Researcher: The target is a blue (type 1) copper domain-containing protein from Actinomycetota, possibly just one domain of it: MRARLIFSGILAAAMGLSACGGSTGGSGGYVQPTGPSLASIEIDSGNLFFEPTKVEAPVGIVKIWLKNTESGSHNLVISGVPGFILEVNGDGDAQAKKVELKAGSFDFYCTLSGHRAAGMQGKLVVK

The starting design, our first template, is a 94-residue minibinder: SLLAFLREKENMRAFTRGLSNRQLAAVGRVMRRFGGTGAGPYTILRALLRAIEAARRGEFVDDEEEMSEAELREFWRDHPAFAPALRAYLRALA

Predicted starting complex, target first:
Amino acid sequence: MRARLIFSGILAAAMGLSACGGSTGGSGGYVQPTGPSLASIEIDSGNLFFEPTKVEAPVGIVKIWLKNTESGSHNLVISGVPGFILEVNGDGDAQAKKVELKAGSFDFYCTLSGHRAAGMQGKLVVK
Amino acid sequence: SLLAFLREKENMRAFTRGLSNRQLAAVGRVMRRFGGTGAGPYTILRALLRAIEAARRGEFVDDEEEMSEAELREFWRDHPAFAPALRAYLRALA
Repeated sequence: MRARLIFSGILAAAMGLSACGGSTGGSGGYVQPTGPSLASIEIDSGNLFFEPTKVEAPVGIVKIWLKNTESGSHNLVISGVPGFILEVNGDGDAQAKKVELKAGSFDFYCTLSGHRAAGMQGKLVVK
Repeated sequence: SLLAFLREKENMRAFTRGLSNRQLAAVGRVMRRFGGTGAGPYTILRALLRAIEAARRGEFVDDEEEMSEAELREFWRDHPAFAPALRAYLRALA
């Protein structure tokens, strides 16, 4: 029965076209800081988890990598840093952006429905 | 609690192996629903397994029945890497 000619996906795929046109890491107006980063931080995502969940960073400009290690889709936002988001889809996908950090402790988490509640969150300690 | 157990990375990885994005969302919704409720571990586990299966079929599950022996036996059979850890956790709660 797999020959149900209507592979529904056909039409949807054709219309998946313009991936919101602005699905460039440009998260609607977030502007990355200019200049070199003081540190590079890597956070892995898997299905409903981040690793590590406690991260330290220096005050100043840092580069944050989100690297996906399983088949699901995830993102990472930081409380207190409006507009910062990293998005990954599928195993092996990765994204990075620079961010200017002030001293403090900030949550990072996935905004996809239910993911934070499942434990997809961590702490970013900046000092 | 079972939610805290599942939030440990290795337990979550084992439990969610092979799940689609729809099934992951279903797991997250169940875990959110039971957060802070004090529900027993088997109530939560049944809700999780039912939600995963319903998401596979494109259905929504609103079922609060306790897990049957057959469902539990099927779970142990289908999750060989996860079941020992979960069984040990549940035994420790007793």

How does it sit?

Modeller: All structures and binding effects here are computed, not measured. Binder R7, in helix 1, hydrogen-bonds to the backbone of target A117. In helix 2, binder K9 and R13 lie against target F49, binder M12 meets target L48 and A118, and binder T16 hydrogen-bonds to the backbone of target N47. In helix 3, binder N21 hydrogen-bonds to target S73, binder L24 and V27 cover target L48, and binder M31 and R32 rest on target A118 and A117, respectively.

Researcher: What does G28A/M31I do?

Modeller: Computed binding goes down. Binder G28 only grazes target G114, A117 and A118, while binder M31 leans on that same A118. An added methyl or a branched side chain may crowd this patch, but the variant cannot be placed reliably, so its contacts are unknown.

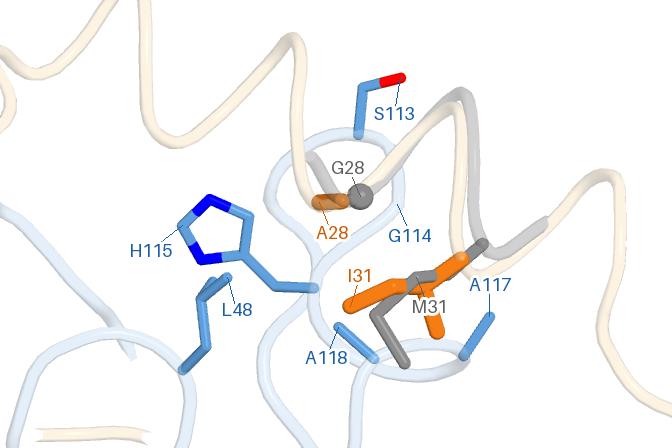
G28A/M31I near target G114, A117 and A118, with old side chains gray, new ones orange and target residues blue. Each close-up shows one of several predicted models, with close polar atoms joined by dashes; the text follows the consensus of the predictions, so the two can differ.

Researcher: And N21S/R32P?

Modeller: It ranks far lower, with no dependable pose. Binder N21 hydrogen-bonds to both the backbone and side chain of target S73, and serine may be too short for that. Proline could also distort helix 3 where it meets target A117.

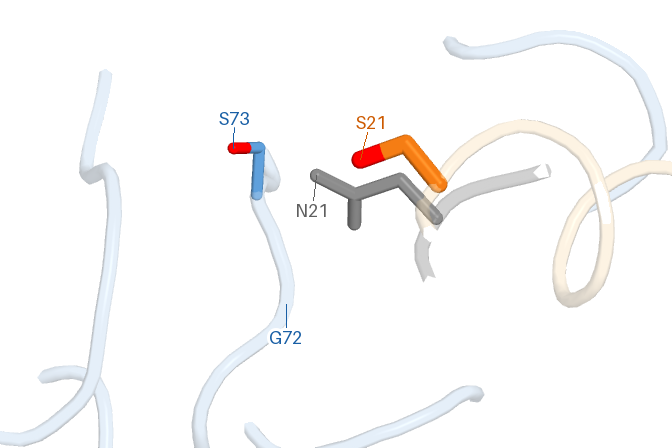
N21S beside target G72 and S73.

Researcher: What about N21P alone?

Modeller: It is predicted to destabilize the complex greatly. The new geometry is uncertain, but proline has no amide side chain, so losing the hydrogen bonds to target S73 is a plausible cause.

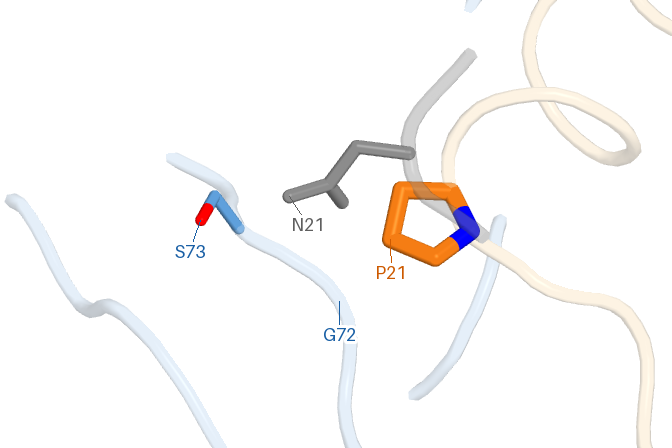
N21P laid onto the template's pose, with target G72 and S73.

Researcher: How does R7V/M12F/L19H/M31Q fare?

Modeller: By the model, it is far less likely to bind, and its placement is unresolved. Binder R7, M12 and M31 all touch target A118, so that patch faces a shorter, a bulkier and a more polar partner at once. Binder L19, in a loop, only skims target N47 and S71. No single edit can be blamed.

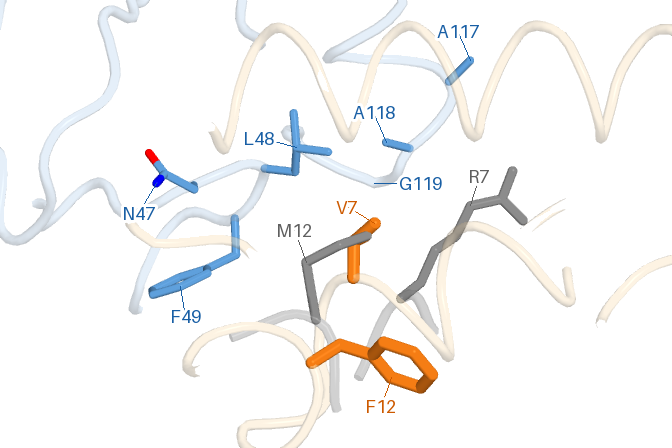
R7V/M12F laid onto the template's pose, near target L48, F49, A117 and A118.

Researcher: And K9R/N21P/M31I/F60D?

Modeller: Computed binding falls steeply, leaving no trustworthy pose. K9R keeps a positive charge near target F49 and E51, M31I reshapes a partner of target A118, and binder F60 is a loop residue without lasting target contact. N21P, already damaging alone, could be explanation enough.

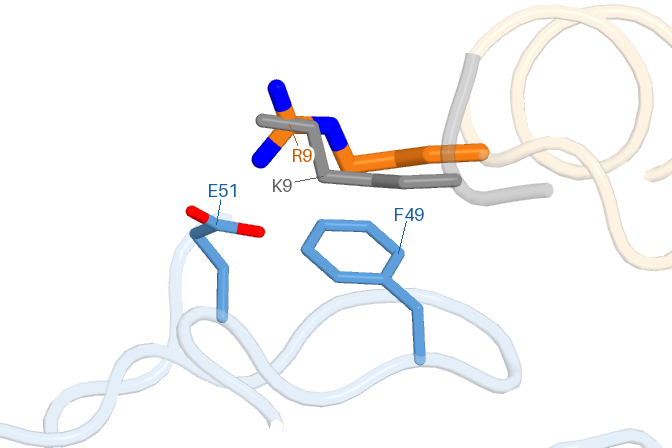
K9R beside target F49 and E51.

Researcher: What happens with L24F?

Modeller: It ranks far below the template. Binder L24 nestles against target N47 and L48. Phenylalanine is hydrophobic too, but its rigid ring may not fit there. Without a reliable pose, that remains an inference.

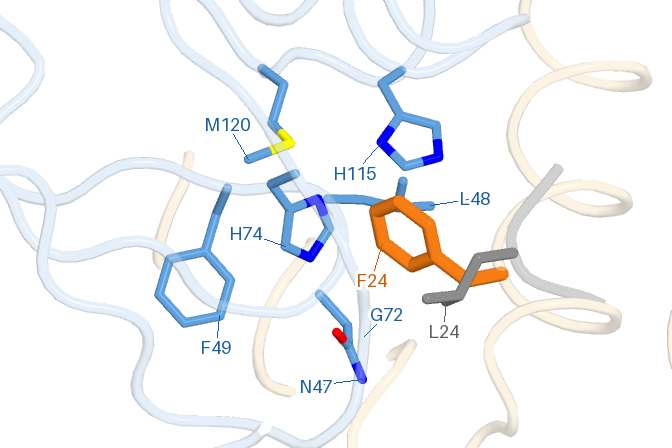
L24F laid onto the template's pose, near target N47, L48, H74 and H115.

Researcher: And R13E/N21F/L24F/V27L?

Modeller: Strong destabilization is predicted, with no settled placement. This step repeats L24F and removes the amide that bonds to target S73. It also reverses a charge beside target F49 and enlarges a side chain against target L48, effects that cannot be separated.

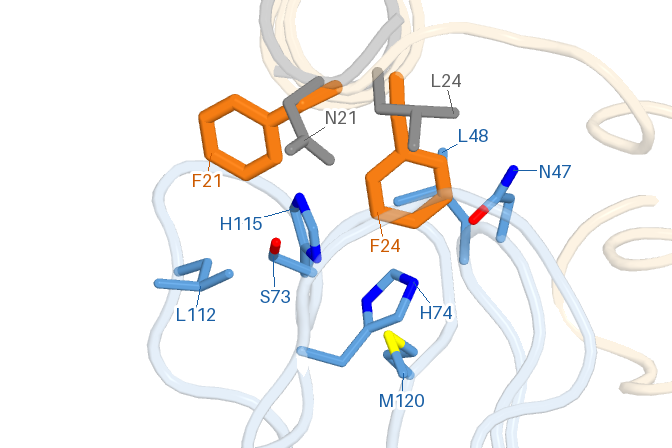
N21F/L24F laid onto the template's pose, near target N47, L48, S73 and H74.

Researcher: What does K9F/G28T give?

Modeller: A design much less likely to bind, by the model. Binder position 9 loses its positive charge near target E51, and threonine adds bulk where glycine approaches target G114, A117 and A118. Either could matter, though the new contacts are unclear.

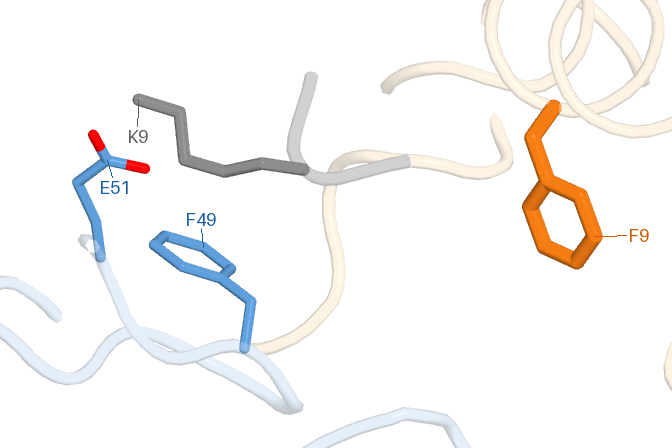
K9F laid onto the template's pose, with target F49 and E51.

Researcher: And R7L/R32Q?

Modeller: Computed binding drops sharply, and the pose is uncertain. Both binder arginines contact target A117. Leucine's side chain cannot donate a hydrogen bond to that residue's backbone, which may explain the loss, though R32Q could contribute.

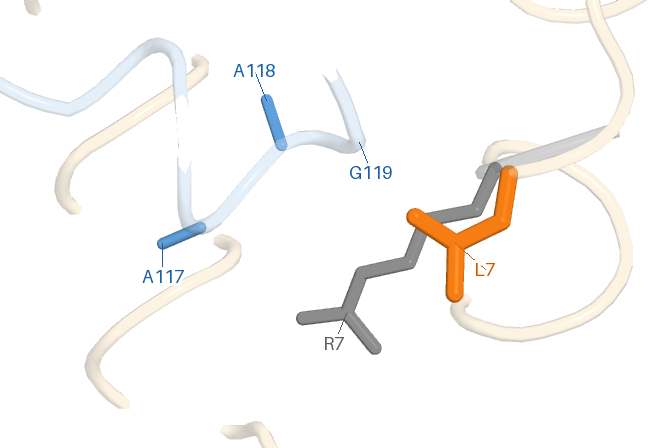
R7L beside target A117, A118 and G119.

Researcher: How about N21S/R32S?

Modeller: It ranks far lower and finds no clear placement. The binder side chains facing target S73 and A117 both shorten. No proline is introduced this time, so helix distortion is probably not the whole story for N21S/R32P.

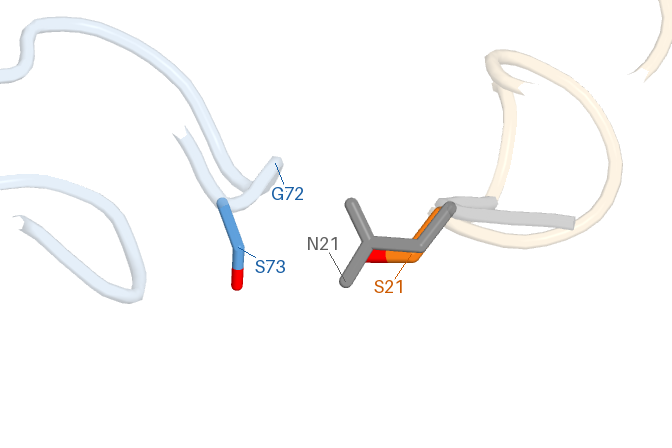
N21S with target G72 and S73.

Researcher: What does A25D do?

Modeller: It is predicted to stabilize the complex greatly, and the variant becomes the template. Binder A25, in helix 3, merely brushes target S113 and H115, whereas aspartate hydrogen-bonds to that histidine. A carboxylate is a good acceptor for a histidine ring's NH, so it probably anchors the helix where a methyl offers little.

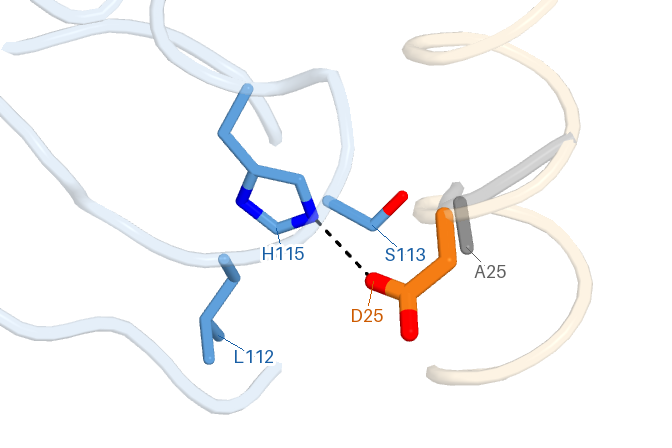
A25D beside target L112, S113 and H115.

Researcher: And K9E on this template?

Modeller: Computed binding goes down, so lysine stays. In this template, binder K9 lies along target F49 and forms a salt bridge with target E51. Glutamate still touches both but brings two negative charges together, which suggests that charge matters here beyond packing.

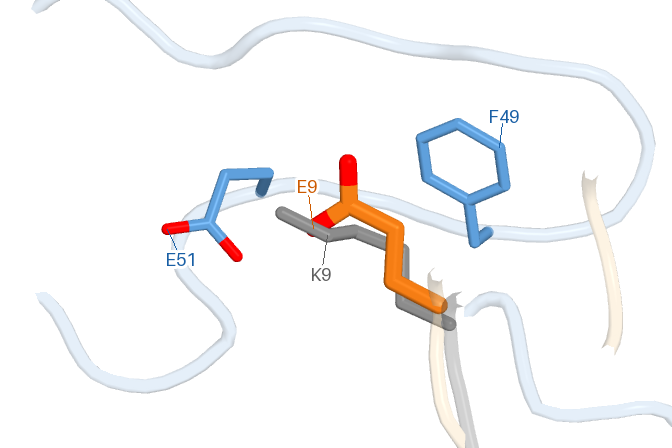
K9E beside target F49 and E51.

Researcher: What about R32E/D62F?

Modeller: It ranks higher, and both edits enter the template. Binder E32 rests against target A117 as arginine does, so that contact needs no positive charge. Binder position 62, in a loop, has no lasting target contact either way, and binder T16 loses its contact with target L48. These contacts do not explain the gain.

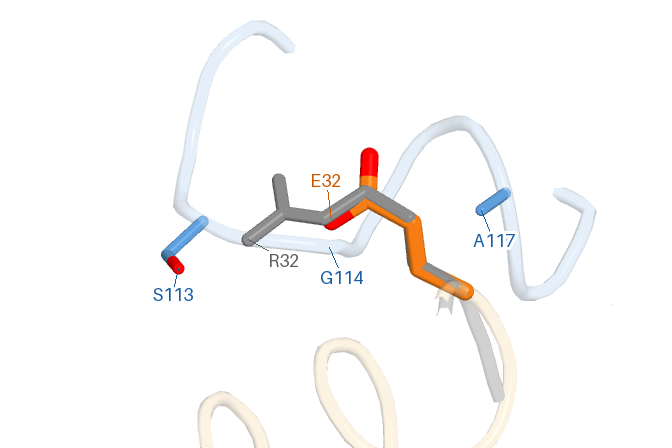
R32E near target S113, G114 and A117.

Researcher: And R7A/N21G?

Modeller: The model makes it far less likely to bind. Binder A7 only grazes target A118, giving up arginine's hydrogen bond to target A117 and its contact with target G119. Binder G21 keeps none of asparagine's hold on target G72 and S73. Binder M12 also parts from target A118, and binder L24 from target L48, suggesting that the polar anchors help seat the hydrophobic contacts.

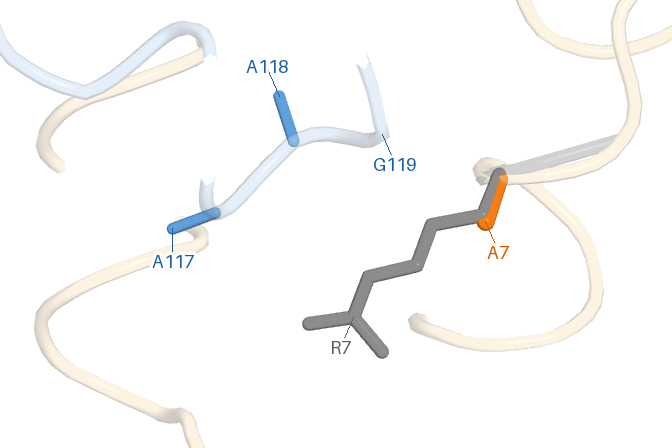
R7A beside target A117, A118 and G119.

Researcher: How does L19M/G35E/W76E/A85R fare?

Modeller: Computed binding goes up, and all four edits join the template. Binder L19 skims target N47 and S71, while methionine skims only the latter. Binder positions 35 in a loop, 76 in helix 5 and 85 in helix 6 make no persistent target contact before or after, so the contacts leave this result unexplained.

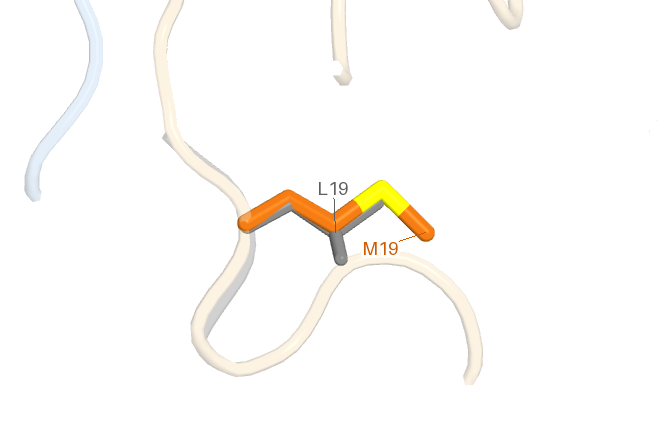
L19M, with no target residue close enough to be drawn.

Researcher: And L24M/R56E?

Modeller: It is predicted to destabilize the complex, so the template stands. Binder M24 touches target N47 and L48 just as leucine does, and binder position 56, in helix 4, stays out of steady contact. Flexible methionine may fit less snugly, but the charge reversal could also be responsible.

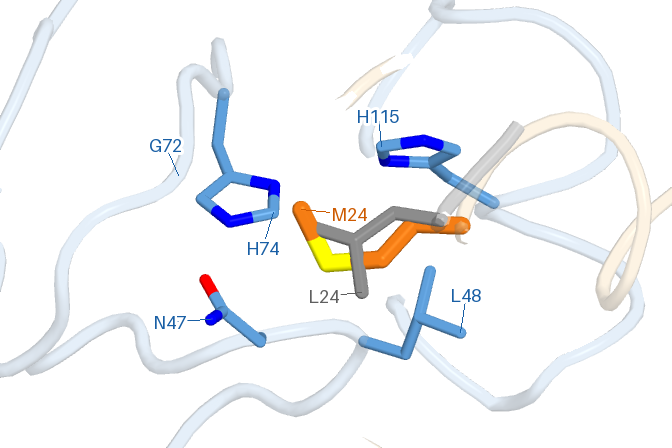
L24M near target N47, L48, G72, H74 and H115.

Researcher: Which design is best overall?

Modeller: The one carrying L19M/A25D/R32E/G35E/D62F/W76E/A85R, which ranks far higher than the start and has a confidently predicted interface: SLLAFLREKENMRAFTRGMSNRQLDAVGRVMERFEGTGAGPYTILRALLRAIEAARRGEFVFDEEEMSEAELREFERDHPAFAPRLRAYLRALA

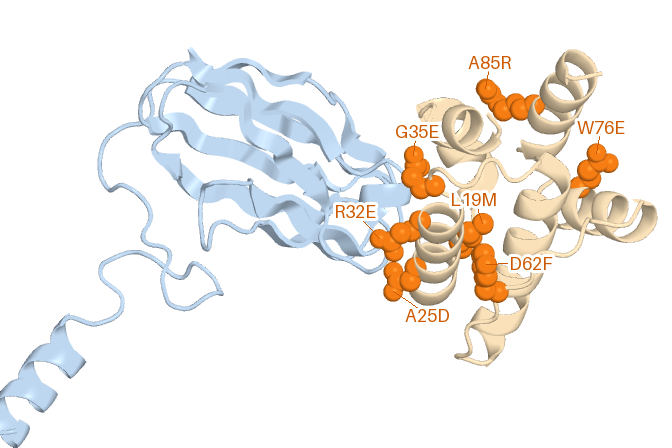
The whole final complex, with the target pale blue, the binder pale orange and side chains that differ from the start as orange spheres.

Researcher: What does this target want from a binder?

Modeller: The predictions favor polar anchors around a close-fitting hydrophobic patch. Single edits support aspartate at binder position 25 for target H115, lysine over glutamate at binder position 9 for target E51, and asparagine over proline at binder position 21 for target S73. Binder R7, bonded to the backbone of target A117, also looks valuable, though it only changes alongside other residues. Between these anchors, binder M12, L24, V27 and M31 supply nonaromatic, hydrophobic cover for target L48 and A118.

The predictions disfavor phenylalanine at binder position 24, a negative charge facing target E51, and every variant lacking binder N21. Bulk at binder position 28 is suspect too, though that evidence comes only from combined edits.